Client: The target is the GS beta-grasp domain of chloroplastic glutamine synthetase from Chlamydomonas reinhardtii: MAAEYIWADGNEGKPEKGMIFNEMRSKTKCFEAPLGLDASEYPDWSFDGSSTGQAEGNNSDCILRPVRVVTDPIRGAPHVLVMCEVFAPDG

The starting binder is an antibody Fv: VH: QITLKESGPTLVKPTQTLTLTCTVSGFSLTDYDVNWIRQPPGKALEWLGVIFKFGRKFYNAAFMSRLTITKDNSKNQVVLTMNNMDPVDTATYYCARGLGPYYGKFFGYWGQGTLVTVSS VL: DIQMTQSPSSLSASVGDRVTITCKASQDIIISLAWYQQKPGKAPKLLIYDASRRATGVPDRFSGSGYGTDFTFTISSLQPEDIATYFCQQFLEYPLTFGQGTKLEIK

Backbone model:
């Protein structure tokens, strides 16, 4: 199954009138067997946060924590989208 | 406020089936996963399995052939069943919950545990 | 399965000493590591999660660090009430696995 981990990046598109607008980023992790819709079934992952503006410096890995899982509307079941919370490398 | 409590027999004969009940309070089983962990005397903790809030189950492969975890959301009960008990299964059995709905793989809330002795 | 190896297996130290315990994962677990304290006859108590974050109510003398496979747990100034066994746990993937523990005693 394909699990597309999705997160909001640190780059800002701030329209006037108080809206904060970030671009969505993703990468896909494949599992040998289907997992369910509970976010706890999915492992944390990481990405280089310097390329997305979410961390700076030489130690720029960011942590992706699954918080919500839905069936992938494009690929269909059993594939999923995994919405993630992002943490800086050292908090 | 948040509590988990294990109950069931403390002495089991070899080949018998163990049934333990984890009764929870202060949270809903529809919102949180519950895990079972055991600890043989003087040894490391061993994760046995989880029942997720939506009802799916993962079992440790070492116990999978004889382990069943079920729950009743309305009774606030999670039940561990382990077949064909052996003296090496003597351990303290715990049920546990994560810190929050997204933090379910490490455990901030534990039951007090129940020692299960398997002997003739 | 991810194996967690702790060292040392036991440790004797004096009140006020800096105590360090290490945990090594058999494969990269990023920061998906927790530390627990367990006193005799009691359930484990969570001290640290995400390698370095203290759980609520845990004193400042307890800290953790590490990334990948090598993790360190530190008590900056040992207190008499810190006599316990300490374990790490990886939570990157199932099955969840624990270190064998480090028994900490006062000299």
């Amino acid at each position: 199954m394909a699990a597309e981990y999705i997160w909001a990046d640190g780059n800002e598109g701030k329209p006037e009138k108080g809206m904060i607008f970030n671009e969505m980023r993703s990468k896909t992790k494949c599992f040998e067997a289907p997992l369910g819709l509970d976010a706890s079934e999915y492992p944390d992952w990481s990405f280089d946060g310097s390329s997305t503006g979410q961390a700076e410096g030489n130690n720029s890995d960011c942590i992706l924590r699954p918080v919500r899982v839905v069936t992938d509307p494009i690929r269909g079941a059993p594939h999923v989208l995994v919405m993630c919370e992002v943490f800086a490398p050292d908090g | 406020q948040i509590t988990l409590k294990e109950s069931g027999p403390t002495l089991v004969k070899p080949t018998q089936t163990l049934t333990l009940t984890c009764t929870v309070s202060g949270f809903s089983l529809t919102d949180y996963d519950v895990n079972w962990i055991r600890q043989p005397p003087g040894k490391a903790l061993e994760w046995l399995g989880v029942i997720f809030k939506f009802g799916r189950k993962f079992y440790n492969a070492a116990f999978m052939s004889r382990l069943t975890i079920t729950k009743d959301n309305s009774k606030n009960q999670v039940v561990l069943t382990m077949n064909n008990m052996d003296p090496v299964d003597t351990a303290t059995y715990y049920c546990a919950r994560g810190l929050g709905p997204y933090y379910g793989k490490f455990f901030g809330y534990w039951g007090q545990g129940t020692l299960v002795t398997v002997s003739s | 399965d991810i194996q967690m190896t702790q060292s040392p297996s036991s440790l004797s130290a004096s009140v006020g000493d800096r105590v360090t315990i290490t945990c090594k994962a058999s494969q990269d677990i990023i920061i998906s590591l927790a530390w627990y304290q367990q006193k005799p006859g009691k359930a484990p108590k969570l001290l640290i999660y995400d390698a370095s974050r203290r759980a609520t109510g845990v004193p400042d003398r307890f800290s953790g660090s590490g990334y990948g496979t090598d993790f360190t747990f530190t008590i900056s100034s040992l207190q008499p009430e810190d006599i316990a066994t300490y374990f790490c746990q990886q939570f990157l993937e199932y099955p969840l696995t624990f270190g064998q523990g480090t028994k900490l005693e006062i000299k």

Where do they meet?

Consultant: All structures and binding effects here are computed estimates, untested by experiment. Numbering runs sequentially along each chain. The heavy chain's CDR-H2 covers an acidic stretch around target D38 and E41, with heavy R56 forming a salt bridge to the latter. CDR-L1 lies against target W45, S46 and I63, and light D50 pairs with target R65.

Client: Assume the first trial introduces heavy F52->Y and Y103->H. Is binding predicted to drop?

Consultant: No, it's predicted to stay level, so neither is kept. Either ring at heavy 52 rests against target D38, S40 and E41, and the added hydroxyl finds no new partner. The smaller heavy H103 only grazes target R65, where the tyrosine packs.

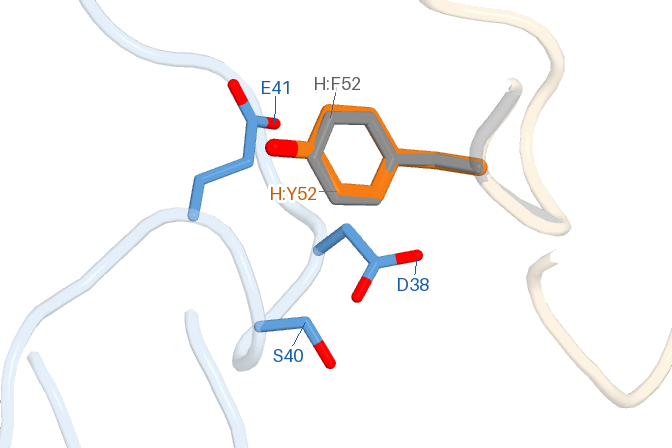
Heavy F52->Y beside target D38, S40 and E41, with the old side chain gray, the new one orange and the target blue. Here and below, any dashes link polar atoms that lie close in one sampled model; the text counts only contacts that most of the models share.

Client: Do heavy Y103->H with light L92->Y and L96->V bind less or more avidly than the start?

Consultant: About equally, by prediction, so the start stays. Heavy H103 now hydrogen-bonds to target R65, light 92 shifts from target D44 to P43, and light 96 has no lasting contact either way. Lost CDR-H2 packing may offset any gain.

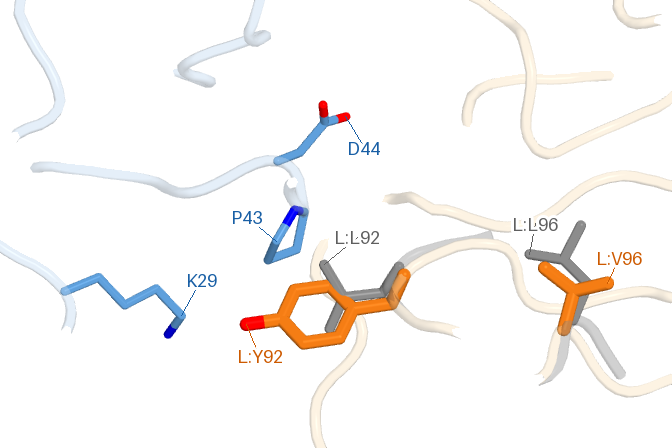
Light L92->Y and L96->V, with target K29, P43 and D44.

Client: How do heavy K53->R and K105->Y with light I31->Y alter recognition?

Consultant: Predicted recognition worsens sharply, and they are dropped. In the start, heavy K53 contacts target D38, heavy K105 hydrogen-bonds to the backbone of target S40 and Y42, and light I31 meets target I63. The variant cannot be placed reliably, so no single change can be blamed.

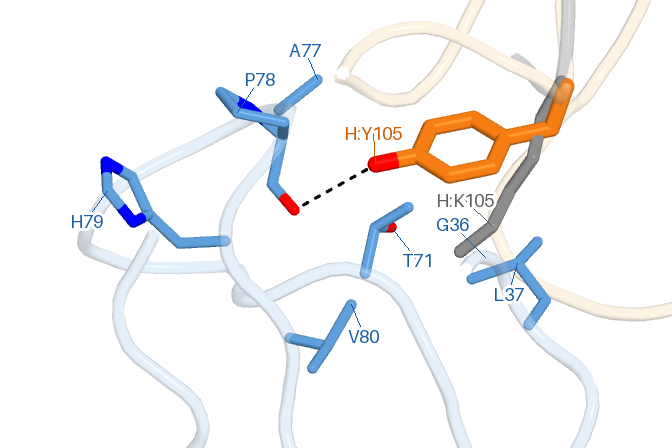
Heavy K105->Y, with the old binder laid onto the new pose, near target G36, L37, T71 and H79.

Client: Could you check whether light I30->L and Y94->H give the target a stronger partner?

Consultant: Yes, a stronger one is predicted, and it becomes the best design so far. Light L30 keeps isoleucine's contacts with target W45 and S46 and adds D44 and I63, perhaps because leucine branches farther from the backbone. Light H94 gives up tyrosine's hydrogen bond to the target S40 backbone, while light D50 no longer sits near the like-charged target D44. Either change could carry the gain.

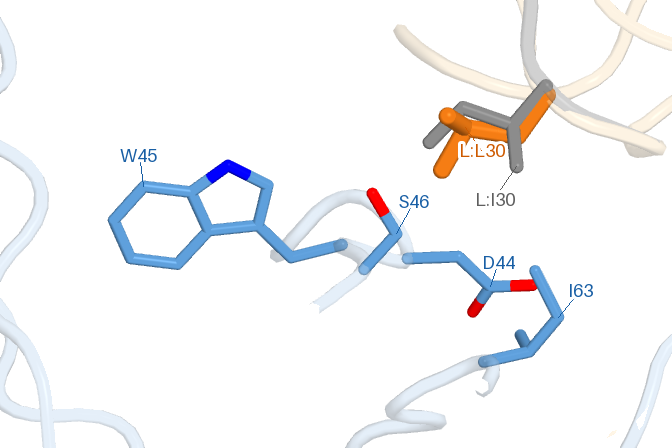
Light I30->L among target D44, W45, S46 and I63.

Client: Suppose heavy G104->Y and light L92->Y are added. Is binding predicted to drop?

Consultant: No, it's expected to hold steady, and neither is adopted. Heavy Y104 reaches target S40, where glycine has no stable contact. Light Y92 keeps target P43 but loses D44, and heavy Y103 leaves target R65, which looks like an even trade.

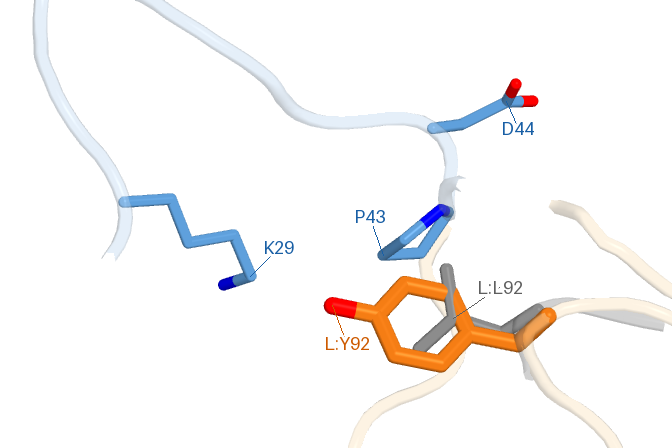
Light L92->Y near target K29, P43 and D44.

Client: Does the light S52->K variant bind less or more avidly than the best design so far?

Consultant: About as avidly in the model, so serine stays. Serine only brushes the target's last two residues, whereas lysine hydrogen-bonds to the D90 backbone and lies against G91. Chain ends are often mobile, which may make such contacts worth little.

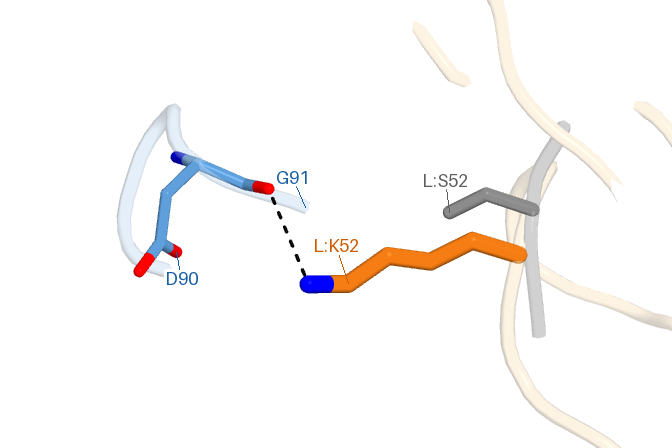
Light S52->K beside target D90 and G91.

Client: What do heavy G104->Y with light L92->Y and H94->R do to recognition?

Consultant: It is predicted to worsen, so none is kept. Heavy Y104 gains target A39, S40 and a hydrogen bond to the P66 backbone, and light R94 bonds to the target S40 backbone. But light Y92 loosens from target P43 and D44, and light L30 loses that aspartate too. The two tyrosines alone are neutral, so arginine appears to be the liability here, despite its hydrogen bond.

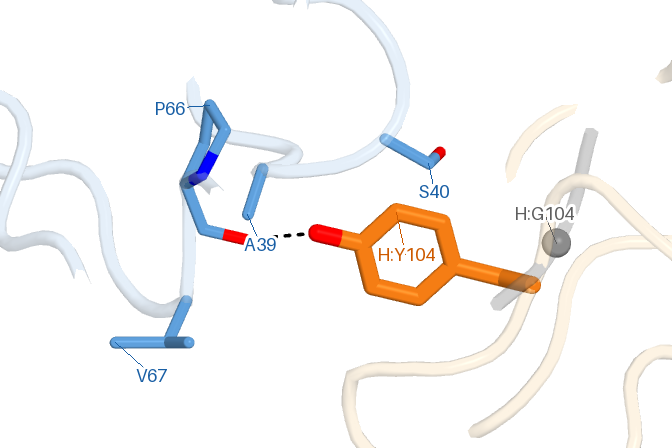
Heavy G104->Y with target A39, S40, P66 and V67.

Client: Does heavy F54->L give the target a stronger partner?

Consultant: Yes, slightly stronger by prediction, and it is carried forward. Leucine covers target L37 and D38 as phenylalanine does. Target D38 also gains a hydrogen bond from the heavy L54 backbone and a salt bridge with heavy K53. The smaller side chain may let CDR-H2 settle closer to that acid.

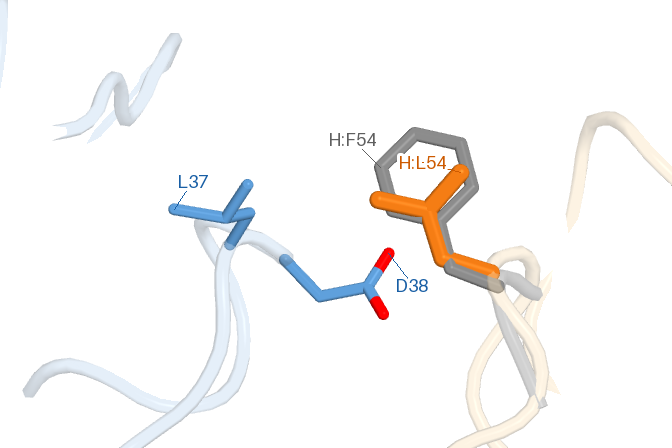
Heavy F54->L against target L37 and D38.

Client: Assume light L30->I restores the original residue. Is binding predicted to fall?

Consultant: No, it's predicted to stay about level, and leucine remains. Isoleucine holds target W45 and S46 but lets go of D44 and I63. Those extra contacts seem dispensable here, so leucine alone cannot be credited with the earlier gain.

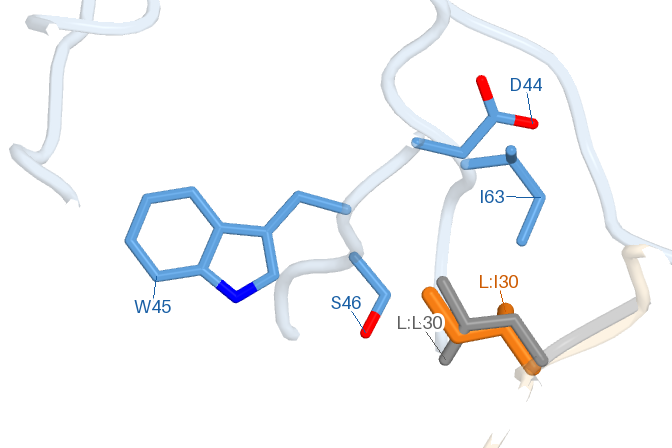
Light L30->I among target D44, W45, S46 and I63.

Client: With light D50->V and L92->R, is binding less or more avid?

Consultant: Far less avid, as modelled, so both are discarded. Light R92 replaces packing against target P43 and D44 with hydrogen bonds to the D44 backbone. Light V50 loses the salt bridge to target R65 and makes no steady contact instead. That loss is a plausible cause, though the changes are not separated.

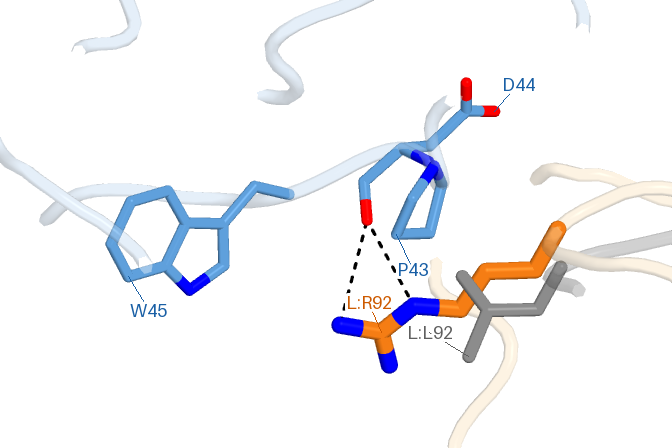
Light L92->R beside target P43, D44 and W45.

Client: How do heavy Y103->H and G104->Y with light L92->Y affect recognition?

Consultant: Predicted recognition improves slightly, and all three join the best design so far. Heavy Y104 gains target S40, heavy H103 eases away from target R65, and light Y92 keeps target P43 without D44. Histidine might make room for its bulky new neighbour. However, the earlier trial of the two tyrosines also lacks heavy L54, and the contacts do not clearly explain the gain.

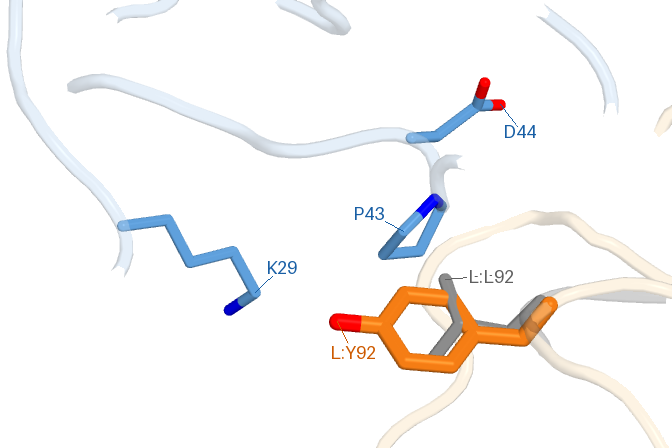
Light L92->Y with target K29, P43 and D44.

Client: Could you check whether heavy F52->H and R56->Y make a stronger partner?

Consultant: No, a far weaker one is predicted, and it is set aside. Heavy F52 normally covers target D38, S40 and E41, and heavy R56 pairs with target E41. No trustworthy pose emerges, but tyrosine cannot supply that charge, and histidine offers a smaller, more polar ring.

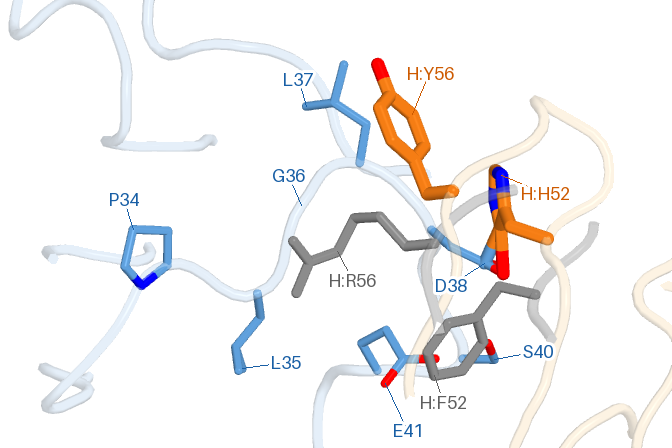
Heavy F52->H and R56->Y near target G36, D38, S40 and E41.

Client: Suppose heavy D33->W and R56->N come with light D50->Q. Is binding predicted to drop?

Consultant: Yes, it's predicted to drop steeply, so none is retained. These replace heavy D33, which hydrogen-bonds to target S40, and the charged partners of target E41 and R65. The new pose is too uncertain to read, though removing two salt bridges while adding bulk could well be costly.

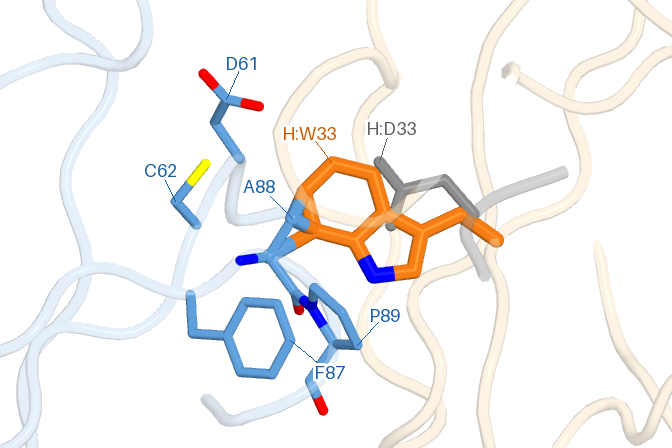
Heavy D33->W, with the old binder laid onto the new pose, near target D61, F87 and P89.

Client: Does a variant with light I31->L, Y92->D and H94->R bind less or more avidly?

Consultant: Much less avidly, by prediction, and it is dropped. Light L31 keeps target I63 and P89 but loses F87, light D92 scarcely reaches target P43, and light L30 leaves target D44 and W45. Light R94 again bonds to the target S40 backbone. An aspartate near target D44 may be repelled, and the arginine is already suspect.

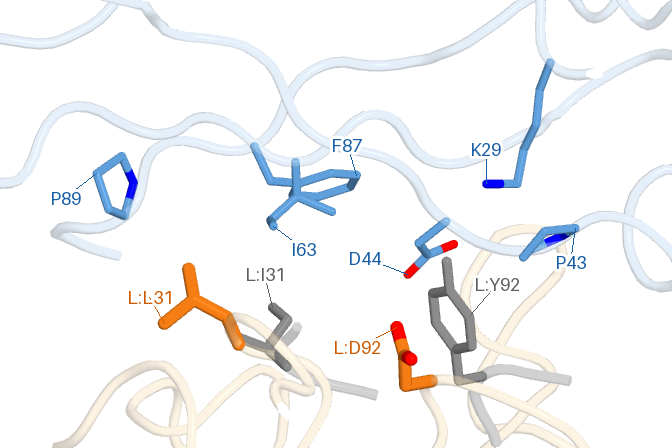
Light I31->L and Y92->D with target P43, D44, I63, F87 and P89.

Client: How does heavy K53->N alone alter recognition?

Consultant: Computed recognition worsens greatly, so lysine stays. It forms a salt bridge with target D38, which the shorter, neutral asparagine cannot reproduce. The variant has no dependable pose, but the result suggests that lysine's charge or reach matters.

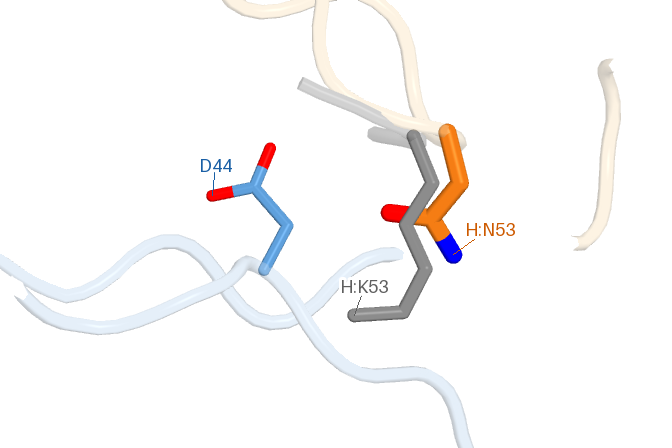
Heavy K53->N, with the old binder laid onto the new pose, near target D44.

Client: Do heavy F52->Y and light L30->I give the target a stronger partner?

Consultant: No, a weaker one is expected, and neither is kept. Heavy Y52 touches the same target residues as phenylalanine, light I30 again loses target D44 and I63, and light D50 comes near the like-charged target D44. Each change appears in an earlier neutral trial, so small costs may add up or depend on the surrounding sequence.

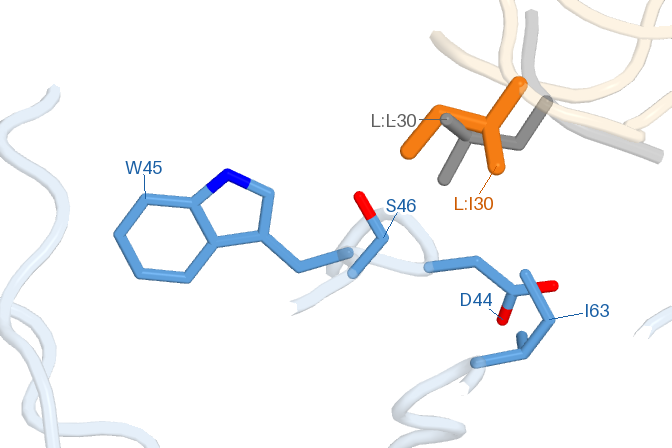
Light L30->I beside target D44, W45, S46 and I63.

Client: Assume heavy D33->L is introduced. Is binding predicted to drop?

Consultant: Yes, a large drop is predicted, so aspartate stays. Leucine removes a like charge near target D38 but forfeits the hydrogen bond to target S40. Heavy K53 and L54 also lose their bonds to target D38. The aspartate may help position this whole patch, outweighing any repulsion.

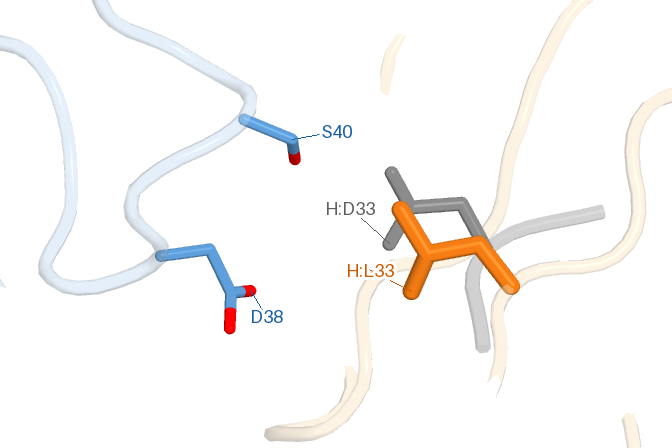
Heavy D33->L with target D38 and S40.

Client: Which design is best overall?

Consultant: The one carrying heavy F54->L, Y103->H and G104->Y with light I30->L, L92->Y and Y94->H: VH: QITLKESGPTLVKPTQTLTLTCTVSGFSLTDYDVNWIRQPPGKALEWLGVIFKLGRKFYNAAFMSRLTITKDNSKNQVVLTMNNMDPVDTATYYCARGLGPYHYKFFGYWGQGTLVTVSS VL: DIQMTQSPSSLSASVGDRVTITCKASQDILISLAWYQQKPGKAPKLLIYDASRRATGVPDRFSGSGYGTDFTFTISSLQPEDIATYFCQQFYEHPLTFGQGTKLEIK

It is predicted to bind far better than the start, with moderate confidence in the modelled interface.

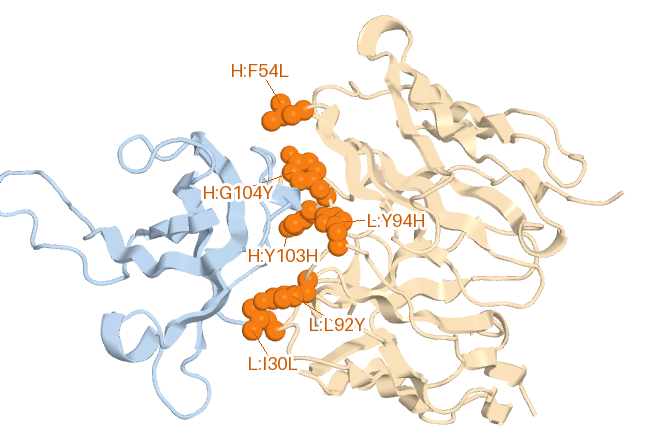
The whole final complex, with the target pale blue, the binder pale orange and side chains that differ from the start as orange spheres.

Client: What does this target want from a binder?

Consultant: The predictions favor matched polar partners: lysine at heavy 53 for target D38, and aspartate at heavy 33 for target S40. Single changes support both. Heavy R56 facing target E41 and light D50 facing target R65 also look important, though that evidence comes from combined changes.

Around these, they favor nonpolar packing: phenylalanine at heavy 52 over target D38, S40 and E41, leucine at heavy 54 by target L37, and aliphatic side chains at light 30 and 31 across target W45, I63 and F87. Tyrosines at heavy 104 and light 92 meet target S40 and P43, with a slight predicted benefit seen only alongside heavy H103 and L54.

They argue against neutralising the salt bridges, making heavy 33 hydrophobic or placing arginine at light 94, and more tentatively against either charge at light 92. An extra hydrogen bond is not enough by itself to improve predicted binding.